The starting design is a 94-residue minibinder against a Knr4/Smi1-like domain-containing protein from Micromonosporaceae. All structures and binding effects described here are computed, not measured.

Target sequence: MDDREARREVLRLLPQAQRAPEQAFPGGAGDRELADLQRRLGGPLPAVLTDWLRVCKGEAICAGGVYGARPDQPFLDIAERVAPFPQWRDLGWLPVAGDGCGNVYVLLTRGDLAGQVAFVDTMSDPGSIESITADSLWTFLRWLLIRG

Starting design: RLTERERERERKRVKHEIRRQLFGPLDAALARGITGPPFVALFRAIIAELKAEFSAEHNDILIGVLDHALLQPRPFLGVPPEALRAELVAKIQQ

Here is the predicted structure of the unmutated complex.
């Protein structure tokens, strides 16, 4: 599935995930919120991540949450999720979602796998990629929203 | 007598199940906006249930998962993480 099709499916599926009662769904990030996140991470975000964050800036949907620009909810905030694992800054790994079991999925920004999304078992070895989950952020998000 | 391979498989199974039973309810509570003292009360209750369910021979796994949970961003606002850890480790080892 190409990214344009995956993005279309994500935009179709997201409102269904956002219908959970008793949850706040703040929508997308504005320019100020994205600039703040970039400052806290120490550099620019990949364009694909910025595109997504303008749609959904981090929400408690799916099993482990989808992360973004949420300084008001640290468990959904990318910079707060990096803080326990500072080596991720040098590796270029950006946490984008949880797995519901205390582990995370990371968007890779450097090296041969740049643009892909990987699974990291943060309890066992936070410095190693356990597996590749998806070839792109949009295909990852589609996969995640389908499984819930 | 269990072989080393059988012991390793059992420990992996136990670790996975403890992680699922701890993080599932905690993530659900955070999604509902439960933070601070009520969140800490839920955390305490889940640790007590896990201690009761799993053999003491796996206390090291339970403590490891506890330590992993305490690394999570700000789920424990209002309670010092070191004090909570000390309390819960003592209860696990009783």
């Amino acid at each position: 599935m190409d990214d344009r099709e995956a993005r279309r499916e994500v935009l179709r599926l997201l409102p269904q995930a956002q219908r959970a009662p008793e949850q706040a769904f703040p929508g997308g990030a504005g320019d100020r919120e994205l600039a703040d996140l970039q400052r806290r991470l120490g550099g620019p975000l990949p364009a694909v991540l910025t595109d997504w964050l303008r749609v959904c800036k981090g929400e408690a949907i799916c099993a482990g949450g989808v992360y973004g620009a949420r300084p008001d909810q640290p468990f959904l905030d990318i910079a707060e999720r990096v803080a326990p694992f500072p080596q991720w800054r040098d590796l270029g790994w950006l946490p984008v979602a949880g797995d519901g079991c205390g582990n995370v999925y990371v968007l890779l920004t450097r090296g041969d796998l740049a643009g892909q999304v990987a699974f990291v078992d943060t309890m066992s070895d936070p410095g190693s990629i356990e597996s590749i989950t998806a070839d792109s952020l949009w295909t990852f998000l589609r996969w995640l929203l389908i499984r819930g | 007598r269990l072989t080393e391979r059988e012991r390793e498989r059992e420990r992996k199974r136990v670790k996975h199940e403890i992680r699922r039973q701890l993080f599932g309810p905690l993530d659900a509570a955070l999604a509902r906006g439960i933070t601070g003292p009520p969140f800490v009360a839920l955390f305490r209750a889940i640790i007590a249930e896990l201690k009761a369910e799993f053999s003491a021979e796996h206390n090291d796994i339970l403590i490891g998962v506890l330590d992993h949970a305490l690394l999570q961003p700000r789920p424990f606002l209002g309670v010092p993480p070191e004090a909570l850890r000390a309390e819960l480790v003592a209860k696990i080892q009783q």

The binder rests mainly on target loops. In helix 1, Lys15 and Arg19 lie against target Met123, the lysine hydrogen-bonding to Ser124 and the arginine forming a salt bridge with Asp121. Binder Arg20 and Phe23 meet target Cys101, and Leu30 meets target Phe75. In helix 3, Val65 and His68 also contact target Met123, while Gln72 and Pro73 reach target Arg81.

## Trial 1: R20H

Binder Arg20 lies against target Cys101. When it comes to R20H, predicted binding gets worse. Histidine keeps the contact, so arginine's charge or flexibility may matter. Arg20 stays.

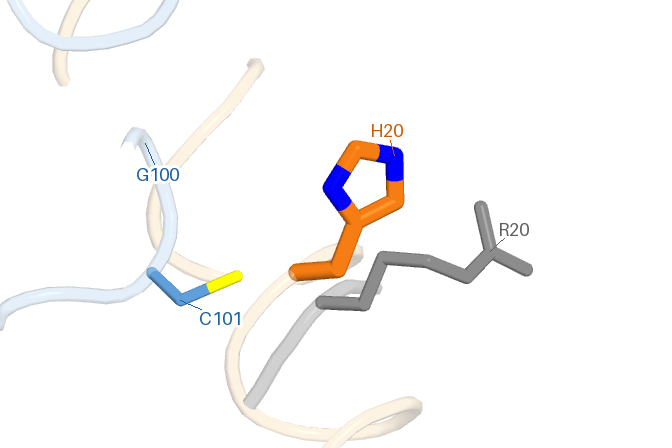
R20H beside target Gly100 and Cys101, with the old side chain gray, the new one orange and target residues blue. Dashes in these pictures mark polar contacts in a single prediction; the text counts only contacts that most of the models share.

## Trial 2: L30I

Binder Leu30 touches target Phe75. For predicted binding, L30I is neutral. Isoleucine meets the same ring, and the backbone of binder Ala31 gains a hydrogen bond to target Gln23. Either hydrophobic isomer seems adequate, and Leu30 is kept.

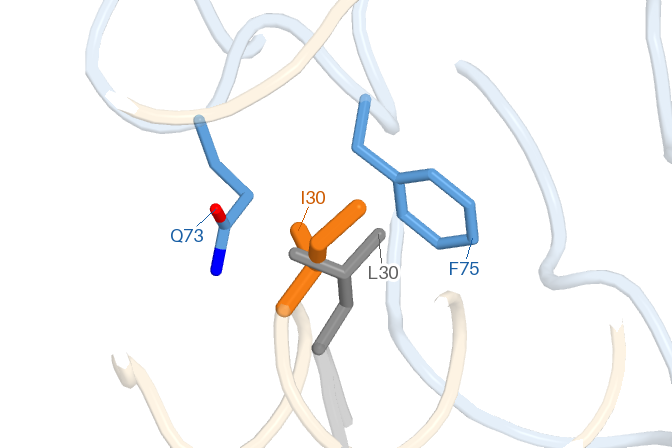
L30I with target Gln73 and Phe75.

## Trial 3: F23Y

Binder Phe23 covers target Cys101 and Gly102. Once F23Y is made, the binder is expected to grip more tightly than the starting design. The ring keeps its partners, while a hydrogen bond from binder His68 moves from the backbone of target Gly102 to that of Met123. This adjustment may explain the gain. F23Y is carried forward.

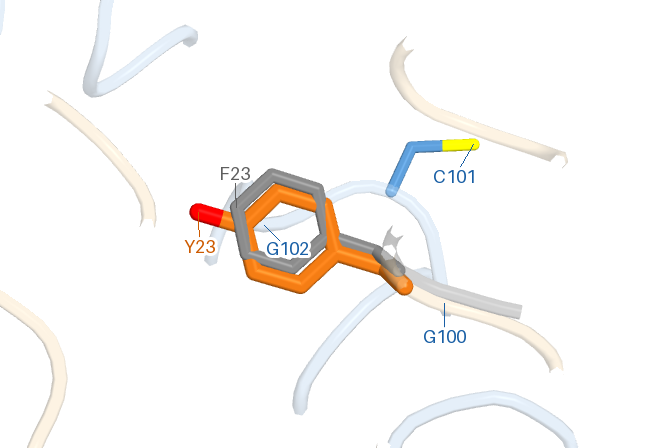
F23Y with target Gly100, Cys101 and Gly102.

## Trial 4: K15R

Binder Lys15 contacts target Met123 and hydrogen-bonds to Ser124. With K15R, modelled binding gets worse. Arginine retains the charge and the Met123 contact but loses the hydrogen bond, suggesting that lysine's compact amine fits better. Lys15 stays.

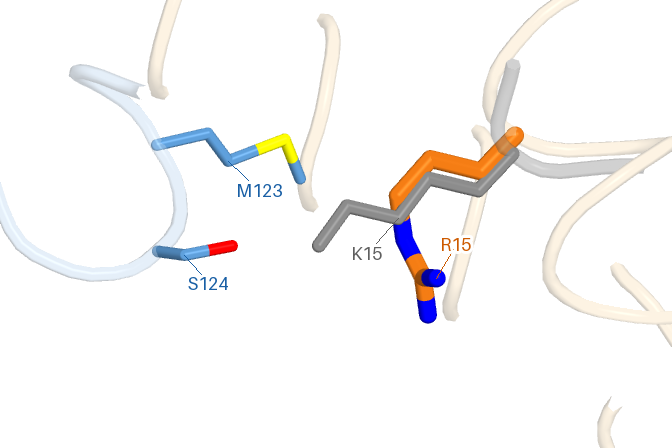
K15R with target Met123 and Ser124.

## Trial 5: Y23I

Binder Tyr23 rests on target Cys101 and Gly102. For predicted binding, Y23I is strongly detrimental. Isoleucine reaches only Cys101. Binder Arg19 and His68 lose hydrogen bonds to the target backbone, although binder Asp27 gains contact with target Phe75. A flat ring probably covers this glycine-rich loop better than a branched chain, and Tyr23 stays.

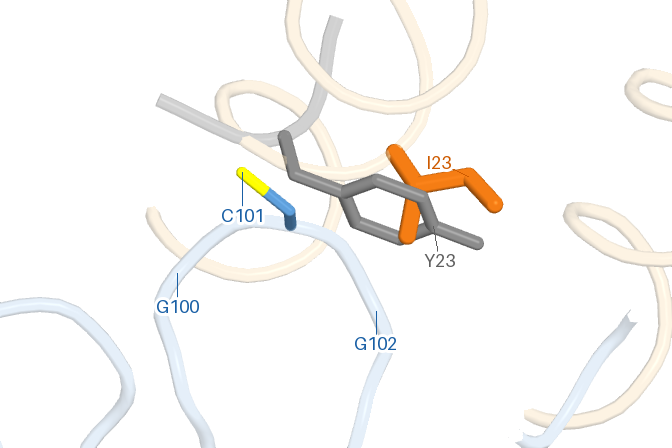
Y23I with target Gly100, Cys101 and Gly102.

## Trial 6: R19E+H68Y+L71I

Binder Arg19 makes polar contacts with target Cys101, Asn103 and Asp121, His68 hydrogen-bonds to target Thr122 and Met123, and Leu71 grazes target Pro84. Once R19E+H68Y+L71I is made, the predicted grip is far looser than that of the best design so far. The variant cannot be placed reliably and is dropped. Charge reversal near Asp121 is a plausible cause, but no substitution is isolated.

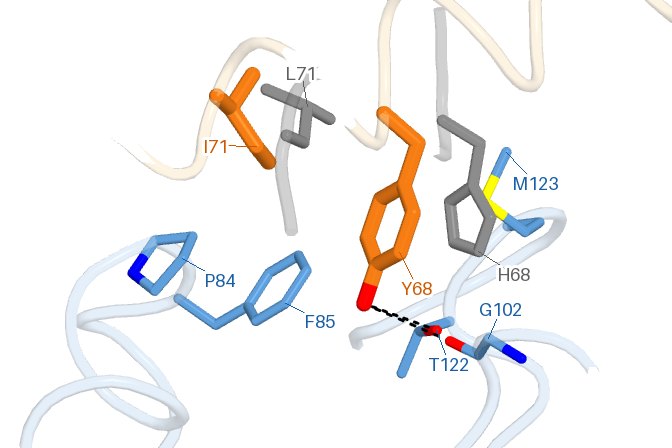
H68Y+L71I with target Pro84, Phe85, Gly102, Thr122 and Met123.

## Trial 7: R20Y

Binder Arg20 now only brushes target Cys101. With R20Y, computed binding gets much worse. Tyrosine and binder Arg19 both settle against Cys101, but binder His68 loses its bond to the target Met123 backbone. As with histidine, a ring seems a poor replacement for the flexible, charged Arg20, which stays.

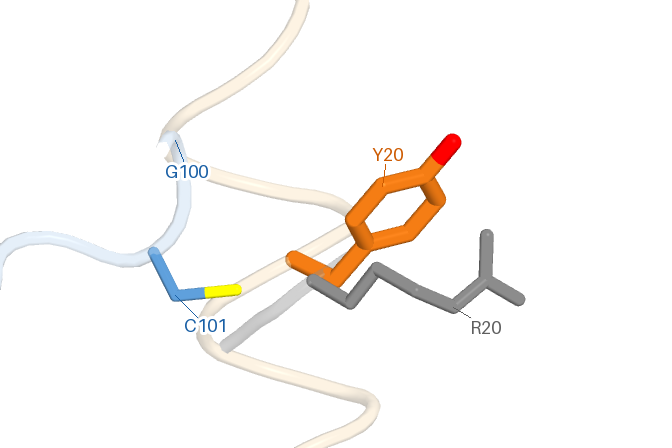
R20Y with target Gly100 and Cys101.

## Trial 8: R19Y

Binder Arg19 hydrogen-bonds to target Asn103 and the Cys101 backbone, pairs with Asp121 and lies against Met123. R19Y is predicted to be highly detrimental to binding. No dependable bound arrangement emerges, probably because tyrosine cannot reproduce the polar network of the guanidinium group. Arg19 is kept.

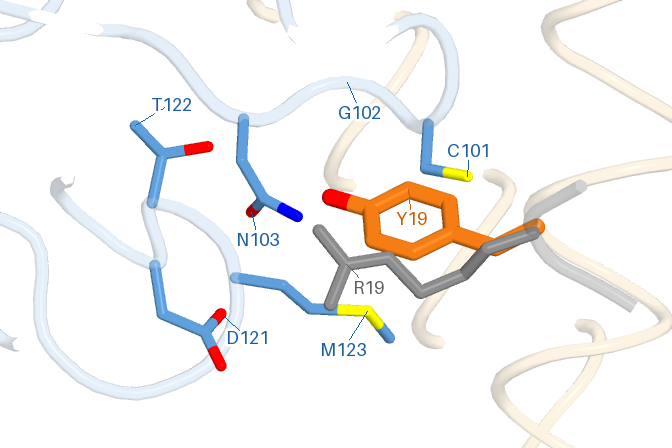
R19Y with target Cys101, Asn103, Asp121 and Met123.

## Trial 9: A31H

Binder Ala31, in helix 1, lightly touches target Gln23, Ala60 and Phe75. Once A31H is made, the binder is expected to hold more loosely than the best design so far. Histidine makes fuller contact with Ala60, so the contacts do not readily explain the loss. Ala31 stays.

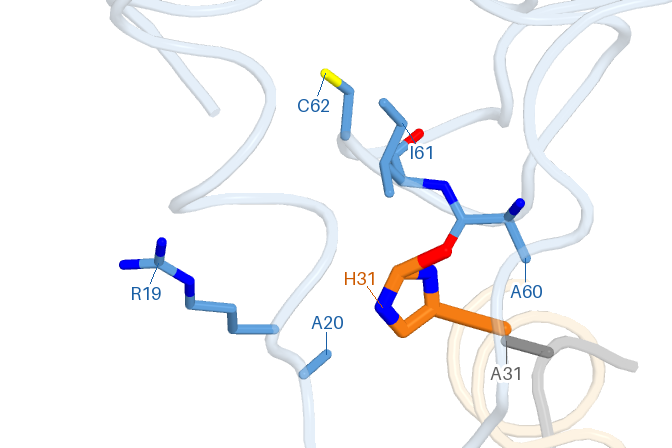
A31H with target Ala60, Ile61 and Cys62.

## Trial 10: V65T+Q72V+P73F

In binder helix 3, Val65 touches target Met123, Gln72 hydrogen-bonds to target Arg81, and Pro73 sits against target Pro74, Phe75, Glu80 and Arg81. When it comes to V65T+Q72V+P73F, predicted binding gets far worse. The binder's placement becomes uncertain, and the set is discarded. Added polarity at position 65, lost hydrogen bonding at 72 or bulk at 73 could each contribute.

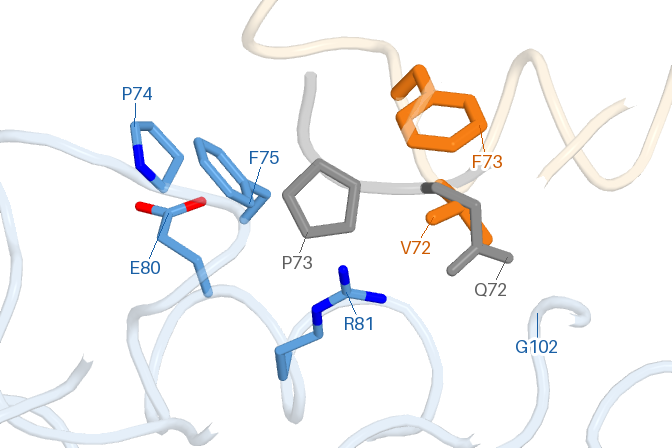
Q72V+P73F, laid onto the earlier design's pose, with target Pro74, Phe75, Glu80 and Arg81.

## Trial 11: H68N

Binder His68 contacts target Gly102 and Met123, hydrogen-bonding to Thr122 and the Met123 backbone. For predicted binding, H68N is beneficial. Asparagine bonds to both the side chain and backbone of Thr122 and still touches Met123. Binder Gln72 gains a bond to the target Gly102 backbone, and binder Arg19 closes against target Cys101. The smaller amide may let neighbors seat better. H68N joins F23Y in the best design so far.

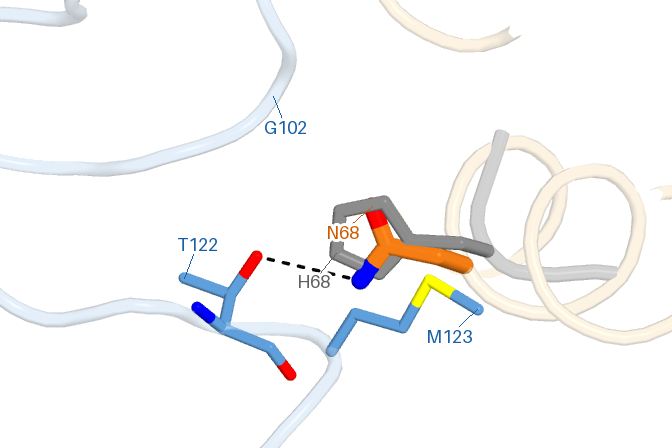
H68N with target Gly102, Thr122 and Met123.

## Trial 12: R20S+G24L+A31G

Along binder helix 1, Arg20 grazes target Cys101, Gly24 target Gly100, and Ala31 target Gln23 and Ala60. Once R20S+G24L+A31G is made, the modelled grip is far looser. No reliable complex results, and the set is dropped. Leucine might crowd the target loop, or serine and glycine might weaken the helix, but these effects cannot be separated.

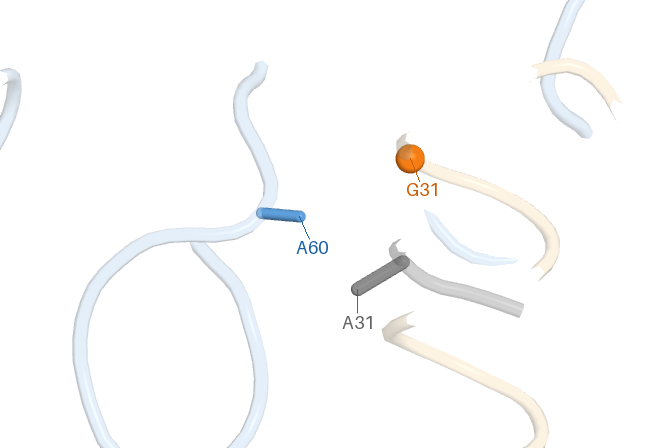
A31G with target Ala60.

## Trial 13: K15R

With Asn68 in place, binder Lys15 still meets target Met123 and Ser124. With K15R, predicted binding again gets worse. The Ser124 hydrogen bond disappears as before, and binder Pro73 loses contact with target Pro74. The repeat supports a role for that bond, and Lys15 stays.

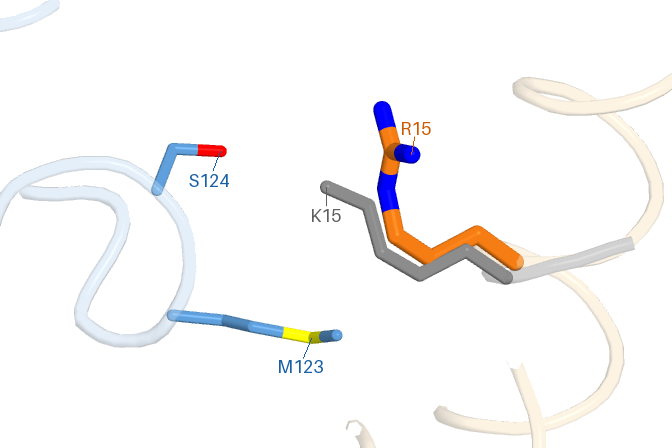
K15R beside target Met123 and Ser124.

## Trial 14: R19Y+V65M+P73S

Binder Arg19 links target Cys101, Asn103, Asp121 and Met123, Val65 touches target Met123, and Pro73 meets target Pro74, Glu80 and Arg81. For computed binding, R19Y+V65M+P73S is severely detrimental. The variant has no well-defined placement and is rejected. R19Y did similar damage alone and may suffice here, leaving the other substitutions unjudged.

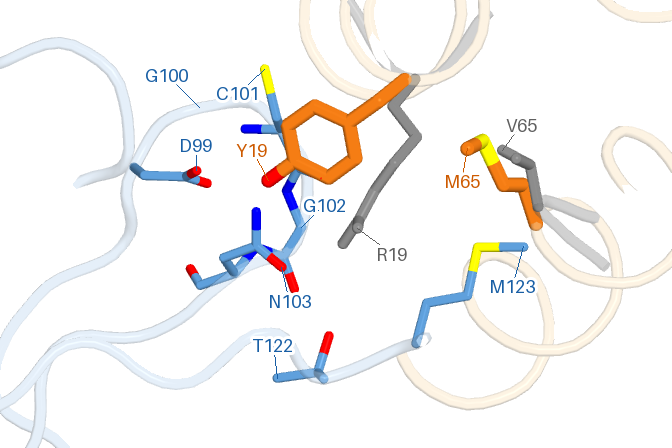
R19Y+V65M, laid onto the earlier design's pose, with target Cys101, Asn103, Thr122 and Met123.

## Trial 15: N68L

Binder Asn68 hydrogen-bonds to target Thr122 and touches Met123. Once N68L is made, the binder is expected to grip far more loosely, and its position on the target is unresolved. Leucine is similar in size but its side chain cannot hydrogen-bond, which suggests that polarity matters here. Asn68 stays.

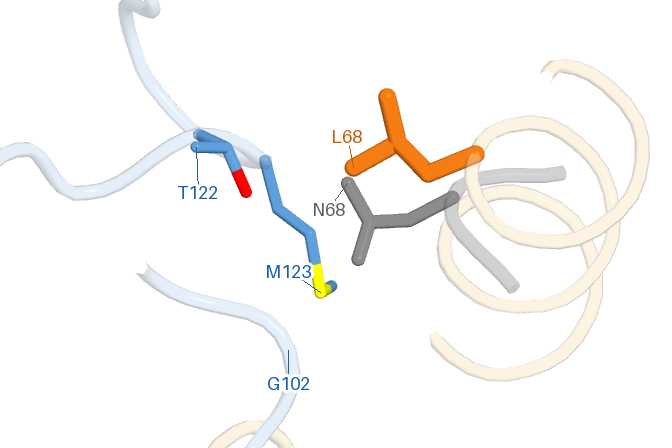
N68L with target Gly102, Thr122 and Met123.

## Trial 16: D27L

Binder Asp27, in helix 1, skims target Ala63 and Gly100. When it comes to D27L, modelled binding gets worse. Leucine reaches target Gly64 and Phe75, binder Ala31 meets target Gln23, and binder Arg32 forms a salt bridge with target Glu22. These added contacts leave the decline unexplained. Asp27 is kept.

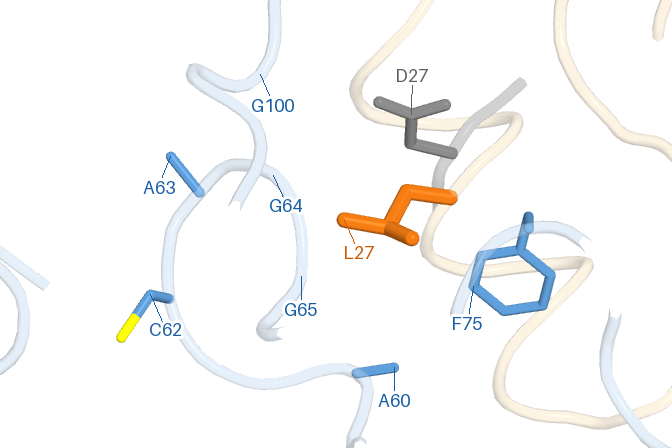
D27L with target Ala63, Gly64, Phe75 and Gly100.

## Trial 17: Y23F+P73N+K91E

Binder Tyr23 covers target Cys101 and Gly102, Pro73 meets target Pro74, Glu80 and Arg81, and Lys91 in helix 4 has no persistent target partner. For predicted binding, Y23F+P73N+K91E is strongly beneficial, and the set is adopted.

Phe23 keeps the ring's contacts, while neither Asn73 nor Glu91 steadily engages the target. Binder Gln72 gains contact with target Phe85. Binder Arg19 gains target Gly102 but loses Met123 and the Asp121 salt bridge. Removing proline may let helix 3 settle differently, although no single substitution can be credited.

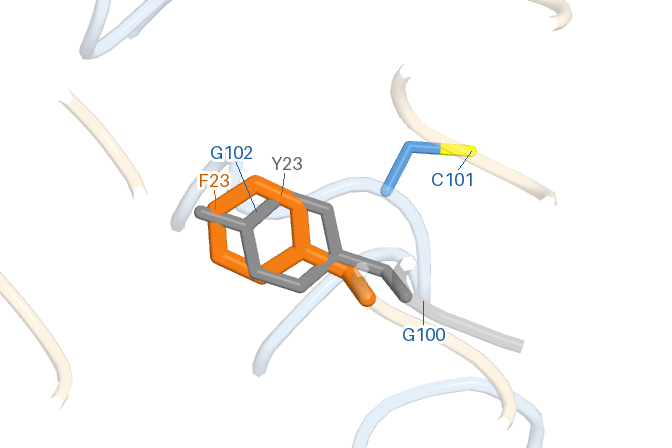
Y23F with target Gly100, Cys101 and Gly102.

## The resulting design

The best design overall is that of trial 17, predicted to bind far better than the start through a confidently modelled interface. With Phe23 restored, its net change is H68N+P73N+K91E.

Final sequence: RLTERERERERKRVKHEIRRQLFGPLDAALARGITGPPFVALFRAIIAELKAEFSAEHNDILIGVLDNALLQNRPFLGVPPEALRAELVAEIQQ

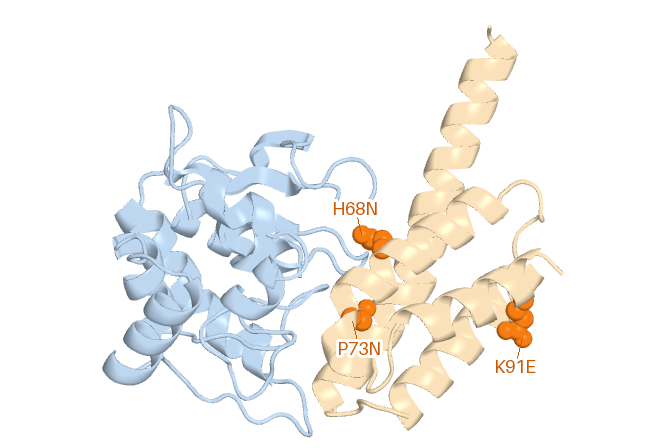
The final complex, with the target pale blue, the binder pale orange and side chains that differ from the start as orange spheres.

## What the target favors

The predictions favor polar binder side chains that link the target loops around Cys101 and Thr122. In the final design, binder Lys15 engages target Asp121 and Ser124, and Arg19 hydrogen-bonds to target Asn103, Thr122 and the backbone of Cys101 and Gly102. The binder amides Asn68 and Gln72 also converge on Thr122.

Around this network, they favor an aromatic ring at binder position 23. Tyrosine fares better as a lone substitution, although the final design carries phenylalanine. Hydrophobic binder residues complete the interface: Leu30 (or isoleucine) on target Phe75, Val65 on target Met123, Leu71 on target Pro84 and Phe85, and Phe76 on target Pro74 and Phe75. Binder Pro73 is dispensable, at least alongside Y23F+K91E.

In the binder, the predictions disfavor arginine at 15, tyrosine at 19, histidine or tyrosine at 20, isoleucine at 23 and leucine at 68. They also disfavor leucine at 27 and histidine at 31, where fuller contact comes with weaker predicted binding.